# Nanobody variants against a bacterial DUF2489 domain-containing protein

The starting design was a nanobody (VHH) that sat against a helical surface of its target, a bacterial DUF2489 domain-containing protein. All structures and binding outcomes here were predicted by computation; none was measured.

Target sequence: MQWEWLWGLGGLGIGGFIGFWLGRWRPRREEWNQAVQPLLSALVEAESDVARGERLALDPSLLDAFRQVASRREFYRFTSGVEYVNLQLAAAHAAHHDREERQLLLDQARVSLANLQDSLRRR

Starting nanobody: QLQLVESGGGLVQAGGSMRLSCAASRNVIDYSMGWHRQAPGKQRELVAKIFRDLTLYADSVKGRFTISRDNTKNTVYLQMNSLKVEDTAVYYCAAEDAYELKPYWGQGTQVTVSS

This is the structural model for those sequences.
Amino acid sequence: MQWEWLWGLGGLGIGGFIGFWLGRWRPRREEWNQAVQPLLSALVEAESDVARGERLALDPSLLDAFRQVASRREFYRFTSGVEYVNLQLAAAHAAHHDREERQLLLDQARVSLANLQDSLRRR
Amino acid sequence: QLQLVESGGGLVQAGGSMRLSCAASRNVIDYSMGWHRQAPGKQRELVAKIFRDLTLYADSVKGRFTISRDNTKNTVYLQMNSLKVEDTAVYYCAAEDAYELKPYWGQGTQVTVSS
Repeated sequence: MQWEWLWGLGGLGIGGFIGFWLGRWRPRREEWNQAVQPLLSALVEAESDVARGERLALDPSLLDAFRQVASRREFYRFTSGVEYVNLQLAAAHAAHHDREERQLLLDQARVSLANLQDSLRRR
Repeated sequence: QLQLVESGGGLVQAGGSMRLSCAASRNVIDYSMGWHRQAPGKQRELVAKIFRDLTLYADSVKGRFTISRDNTKNTVYLQMNSLKVEDTAVYYCAAEDAYELKPYWGQGTQVTVSS
């Protein structure tokens, strides 16, 4: 079963993309902040979902906006971080018979989510 | 292009042990690595997955199988202990980048557990 089909149920961000500055080599701080703010907001909104063990799902359009300002390394580090959170959540689900282990994994997922948020704030 | 080569499969008696290896043609440190298996007439199922310090196992193999990786050799392993006849399947190595959604598969290695 492919879960990617459910991505669009909550995301209707038809935000105008305004390339006021065309410097794609070194995006300025303002350009970075504008591109990542919707993604950061989505990560903050996901905190309760992750605490309940629900999968972290991000609107592809938010990732596309981040790709425009992030280096290749920054982008892959971020997407790998999202996968890590989702693997922690899958491991927590698999630990359903061990309440202590499940809670530890959920706590770790929340920390990992906070680290993702912080990575977007640092520029 | 990433290539994955499985080795270590074969015939083993029930209760025995076997170790599968999957060698990647290049650095896969940023990939989620895993093992899947497919028995005749059944759908391919996840057996184990490893990413960074996390591992995930199917319920049917938990406690008997251990996935590990050696980053210096770009190789992932599946140690299979206490093998059962129902573990008989073709075992496939998989590598997956988090957001390209483009899994790479090896050709598979046959594991046969006889009673």

Numbering runs sequentially along each chain and follows no antibody scheme. The nanobody's second binding loop, CDR2, covered the target helix from S80 to A90, with binder residues F51, R52, D53 and L54 gathered around target Y84. In CDR3, A98 lay against target T79 and E83, and Y99 against target L63, T79 and V82. Framework residue K62 hydrogen-bonded to the backbone of target A94.

Each candidate was made from, and compared with, the best design so far, called the reference.

## L54G

Binder L54, which rested against target Y84, L87 and Q88, was reduced to glycine. The candidate was predicted to bind worse and could not be placed reliably on the target. Glycine removes the side chain and loosens the backbone, and either effect may have contributed.

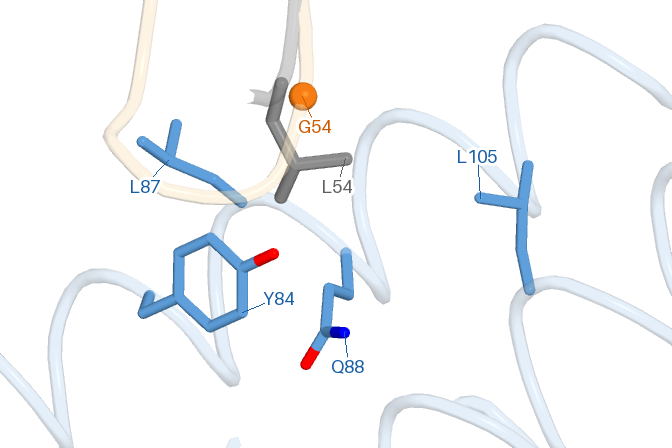
L54G overlaid on the earlier pose, with the old side chain gray, the new residue orange, and target Y84, L87 and Q88 blue. These views use one predicted model apiece and draw its polar contacts as dashes; the text follows the consensus of the predictions, so the two can differ.

## R52L

Leucine replaced binder R52, another neighbor of target Y84. The result was a predicted loss, with no trustworthy binding arrangement. Arginine's long chain and flat charged tip can lie along an aromatic ring, which a shorter, branched leucine may imitate poorly.

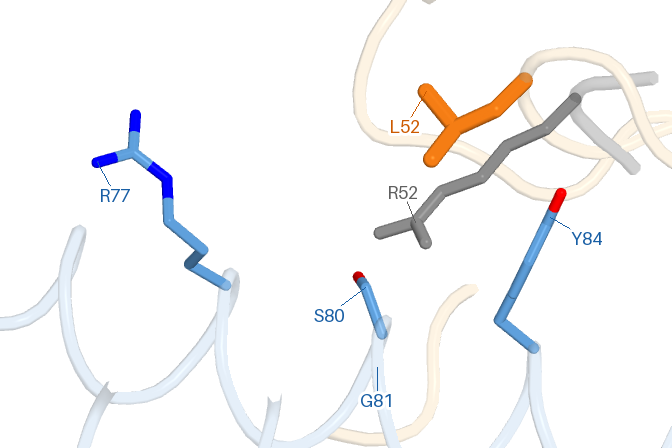
R52L beside target R77, S80, G81 and Y84.

## D53S

Binder D53 touched and hydrogen-bonded to target Y84. With serine there, the candidate underperformed in silico, and its position on the target was uncertain. Serine can also hydrogen-bond, but perhaps lacked the reach or acceptor strength of the carboxylate.

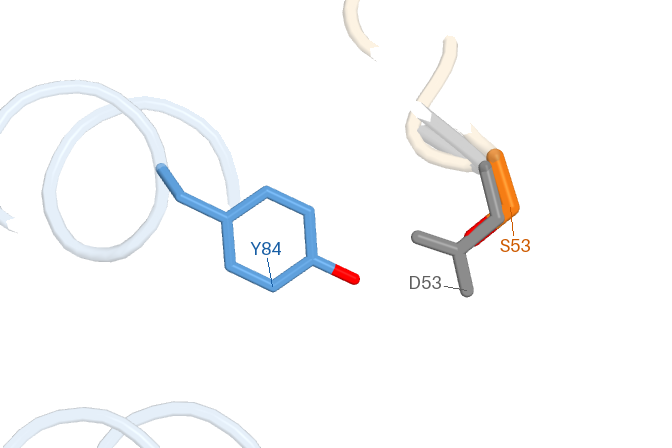
D53S overlaid on the earlier pose, near target Y84.

## L54Y

This candidate put tyrosine at binder position 54, where leucine met target Y84, L87 and Q88. The substitution was computed to be unfavorable, and no dependable pose emerged. Since both glycine and tyrosine fell short, the site may prefer a medium-sized aliphatic side chain.

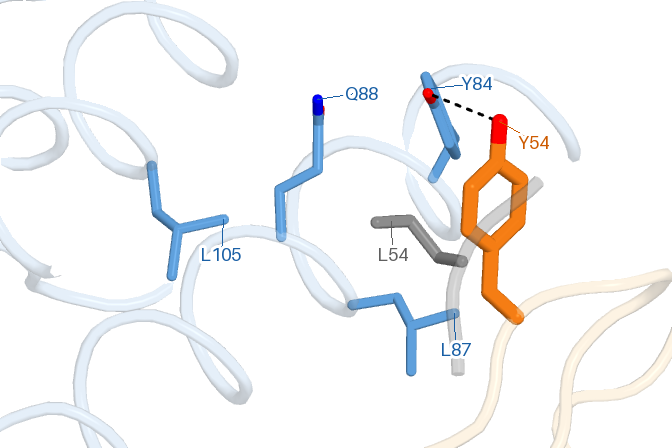
L54Y with target Y84, L87, Q88 and L105.

## Y99R

Binder Y99, lying against target L63, T79 and V82, became arginine. This was predicted to destabilize the complex, whose geometry was left unresolved. A positive charge plausibly suited this largely nonpolar patch less well than a ring did.

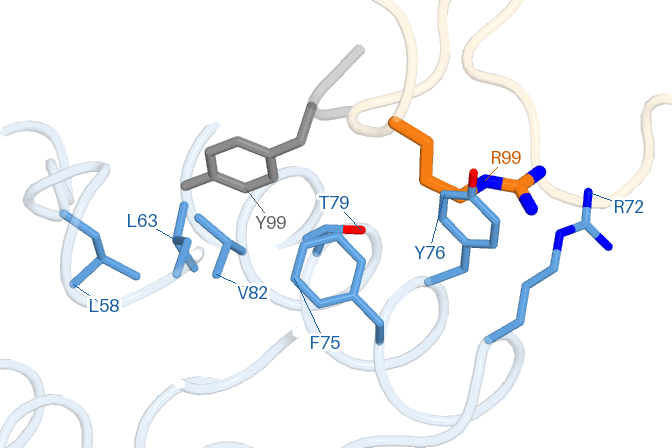
Y99R overlaid on the earlier pose, with target residues including L63, T79 and V82.

## K49N, D53I and L54S

Three CDR2 residues changed together: K49, which touched target L87; D53, which hydrogen-bonded to target Y84; and L54, which met both and target Q88. The combination gave a predicted loss and no reliable pose. It removed the hydrogen-bonding group at 53 and nonpolar bulk at 54, but the individual effects could not be separated. The starting design remained the reference.

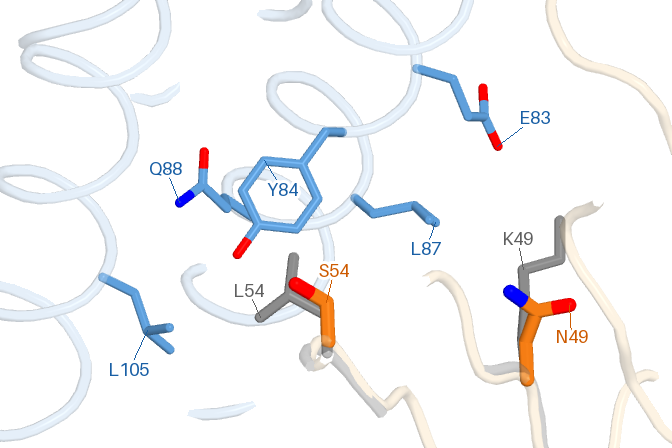
L54S and K49N overlaid on the earlier pose, near target E83, Y84, L87 and Q88.

## P103Y

Tyrosine replaced binder P103, a CDR3 residue with no consistent target contact. The candidate was predicted to bind far better and became the reference.

Y103 made no consistent contact either, but the nanobody shifted on the target. Binder K49 gained a salt bridge to target E83, binder R52 a hydrogen bond to target S80, and binder A98 a contact with target Y76, while binder Y99 left target L63. Proline restricts the backbone, so replacing it may have let CDR3 settle differently. A residue can thus matter without touching the target.

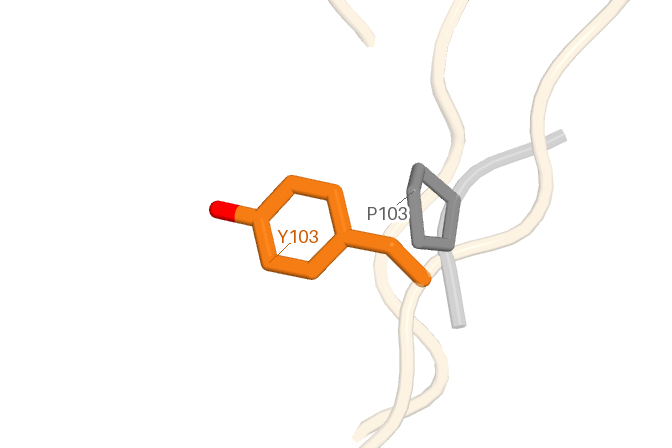
P103Y, with no target residue near enough to be drawn.

## L101T

In the new reference, binder L101 leaned on target T79. Changing it to threonine brought a large predicted loss, with no credible placement of the nanobody. Threonine is shorter and more polar, and probably could not supply leucine's nonpolar contact.

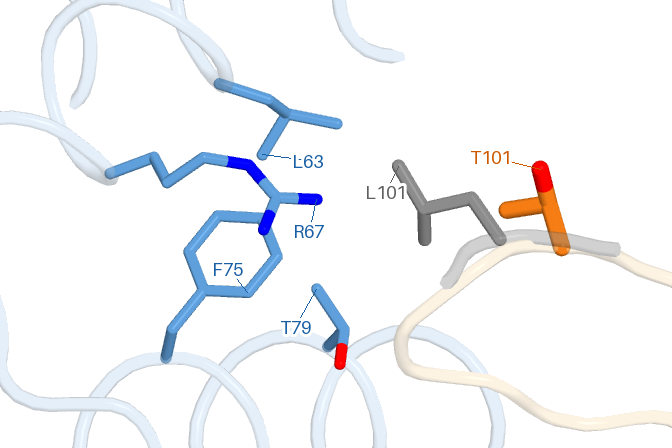
L101T near target L63, R67, F75 and T79.

## A98V

Binder A98 nestled among target Y76, T79 and S80, with a backbone hydrogen bond to T79. The valine candidate underperformed in silico.

V98 kept that bond and touched target Y76 and E83, but the pose moved. Although binder K62 gained a salt bridge to target E101, binder D30 and R52 lost their hydrogen bonds to target Y76 and S80, and binder F51 left target Y84. The extra methyl groups may have pushed the nanobody out of a close fit.

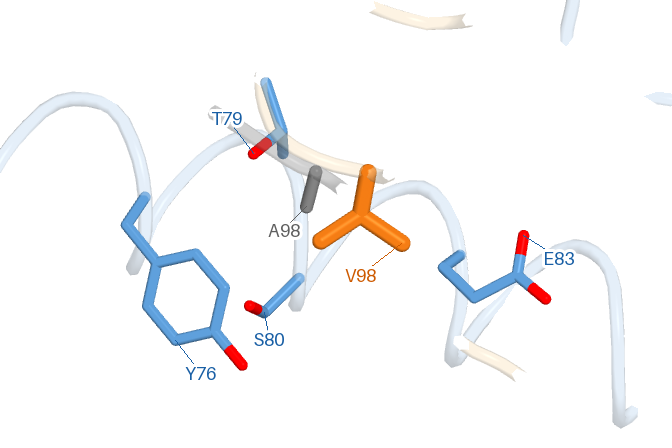
A98V among target Y76, T79, S80 and E83.

## L56V, Y99L and L101I

Before these substitutions, binder L56 touched target L87 and A90, and binder L101 touched target T79. Binder Y99 lay against target R72 and F75 and hydrogen-bonded to target R67 through both backbone and side chain. The candidate was predicted to bind far worse, and its contacts could not be assigned with confidence. Valine and isoleucine branch closer to the backbone than leucine and may have fitted poorly, though no single substitution could be blamed.

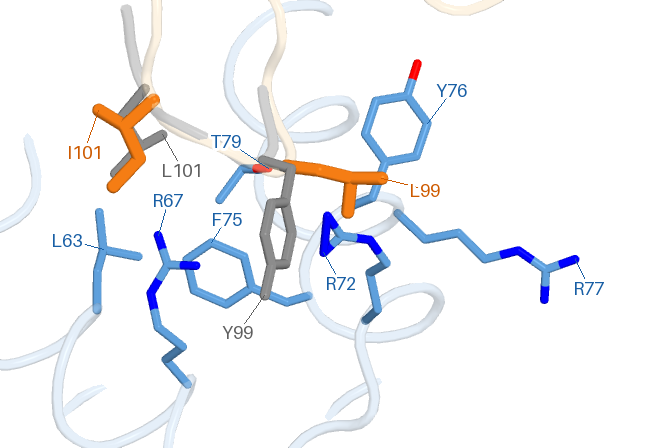
Y99L and L101I overlaid on the earlier pose, with target residues including R67, R72, F75 and T79.

## D30I, F51M and Y99L

Here Y99L, at the position facing target R67, R72 and F75, came with D30I and F51M. Binder D30, in CDR1, touched target Y76 and made a backbone hydrogen bond to it, while binder F51 covered target S80, E83 and Y84. The candidate outperformed the reference in silico, and all three substitutions were carried forward.

I30 and L99 kept their backbone hydrogen bonds, M51 kept phenylalanine's partners, and L99 lay against target R72 and Y76. Elsewhere, binder E96 met target E83, binder E100 formed a salt bridge with target R72, and binder L101 reached target F75. The loops may have settled more snugly, but the credit belonged to the set.

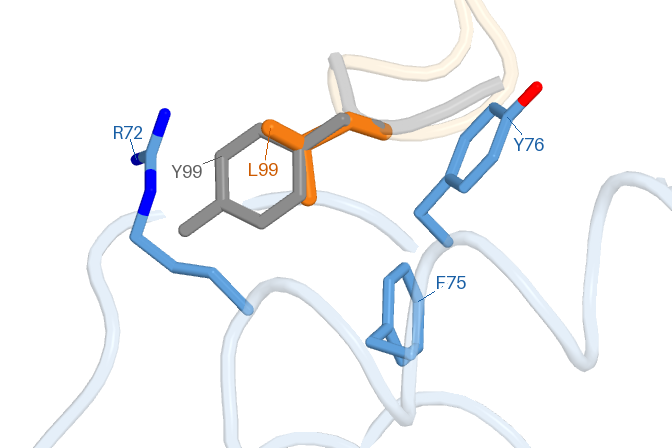
Y99L near target R72, F75 and Y76, with the old binder overlaid on the new pose.

## L99F

Phenylalanine replaced binder L99, which touched target R72 and Y76 and made a backbone hydrogen bond to target R67. The substitution was computed to be strongly unfavorable. F99 retained those same contacts, so they did not explain the loss.

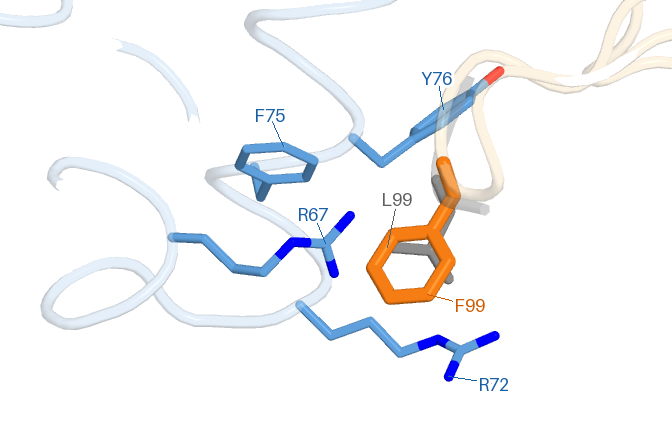
L99F beside target R67, R72, F75 and Y76.

## Y57D

Binder Y57, in CDR2 but without a lasting target contact, became aspartate. Predicted binding was essentially unchanged, and the reference kept its tyrosine. D57 did not engage the target either, which probably explains the tolerance.

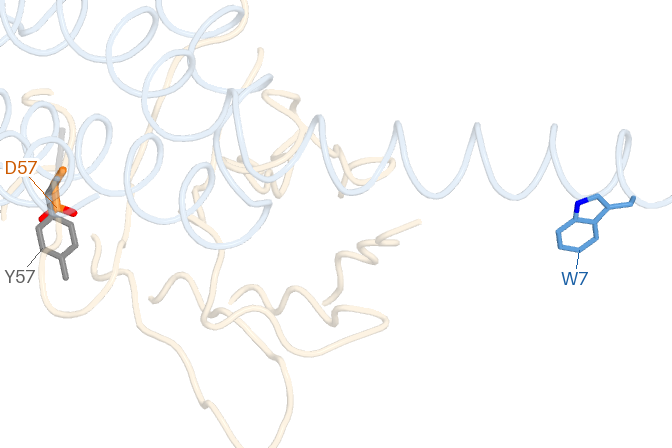
Y57D with target W7.

## E96Y

Binder E96, which pressed against the similarly charged target E83, was changed to tyrosine. This was predicted to stabilize the complex, and the candidate became the reference. Y96 still touched E83, although the salt bridge between binder E100 and target R72 was lost. The likely benefit was removing repulsion between two carboxylates while preserving contact.

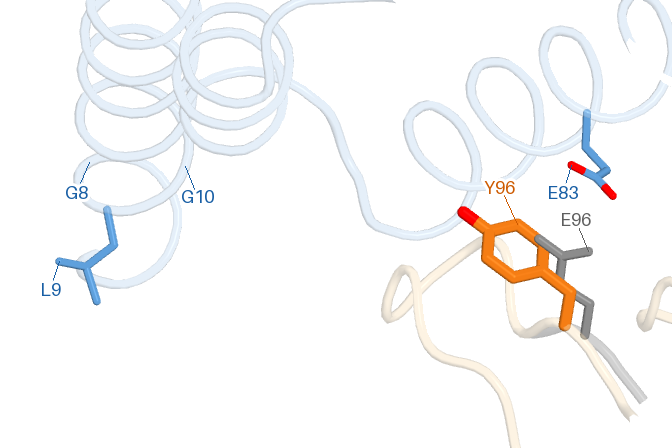
E96Y with target E83, G8, L9 and G10.

## L99Y

Binder L99, still in contact with target R67, R72 and Y76, was returned to tyrosine. The candidate performed about equally in silico, so leucine stayed. Y99 kept those contacts and added target F75 without evident benefit. Since tyrosine was tolerated, albeit in a slightly different background, ring size alone seems unlikely to explain the phenylalanine result.

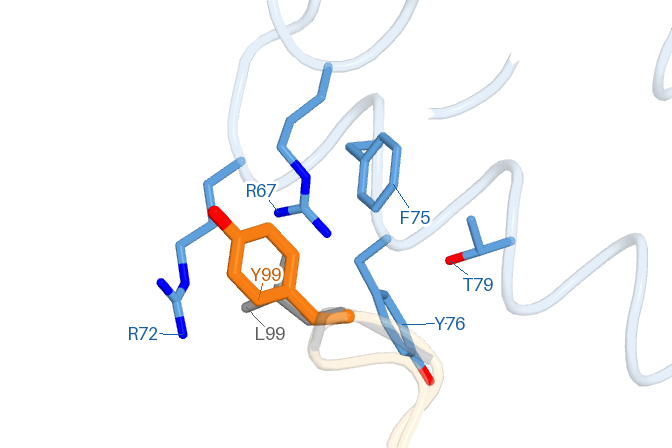
L99Y among target R67, R72, F75, Y76 and T79.

## L101N

Asparagine replaced binder L101, which rested on target F75 and T79. A large predicted loss followed. N101 had no sustained target contact, and binder L99 lost its backbone hydrogen bond to target R67. New contacts from binder L99 to target F75 and binder E100 to target R72 did not compensate. As with threonine, a polar side chain apparently could not stand in for leucine.

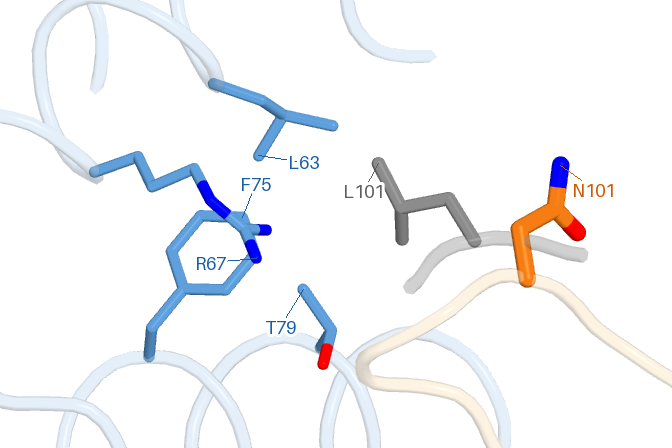
L101N near target L63, R67, F75 and T79.

## M51N

Binder M51, spanning target S80, E83 and Y84, became asparagine. The candidate was predicted to bind worse and was set aside. N51 touched target L87 instead, and binder R52 lost its hydrogen bond to target S80. Phenylalanine and methionine had both covered this patch, suggesting that it calls for a sizeable nonpolar side chain.

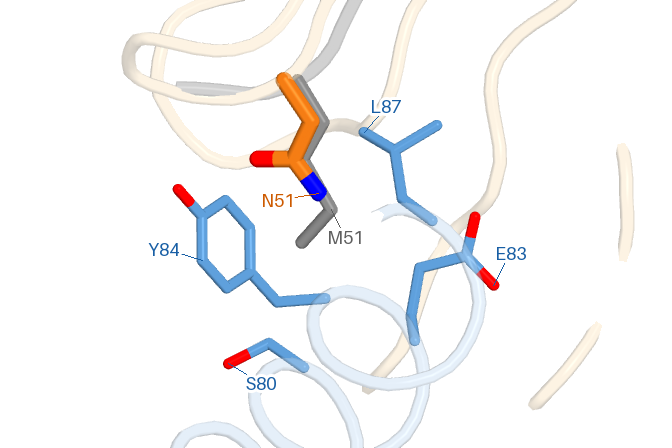
M51N beside target S80, E83, Y84 and L87.

## The final design and what the target wants

The best design in the series carried D30I, F51M, E96Y, Y99L and P103Y. It was predicted to bind far better than the start, with a confidently modelled interface.

Final nanobody: QLQLVESGGGLVQAGGSMRLSCAASRNVIIYSMGWHRQAPGKQRELVAKIMRDLTLYADSVKGRFTISRDNTKNTVYLQMNSLKVEDTAVYYCAAYDALELKYYWGQGTQVTVSS

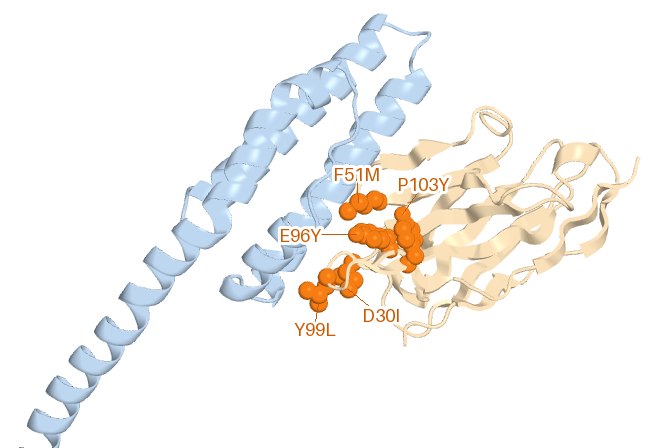
The final complex, with the target pale blue, the binder pale orange and side chains that differ from the start as orange spheres.

In CDR2, the predictions favor nonpolar cover along the target helix from S80 to A91: methionine at binder position 51 and leucines at 54 and 56. They also favor polar partners around that cover, with binder R52 hydrogen-bonding to target S80 and binder D53 to target Y84. The acidic target E83 is best met by positive or neutral groups, here binder K49, S32 and Y96.

Around target F75, Y76 and T79, the predictions favor a small alanine at binder position 98 and leucine at 101, supported by backbone hydrogen bonds at binder positions 30, 98 and 99. Leucine or tyrosine suits 99, and tyrosine is preferred to proline at 103, outside the direct interface.

They argue against a negative charge at binder position 96, extra bulk at 98, short polar residues at 51 or 101, arginine or phenylalanine at 99, and disturbing binder R52, D53 or L54 around target Y84.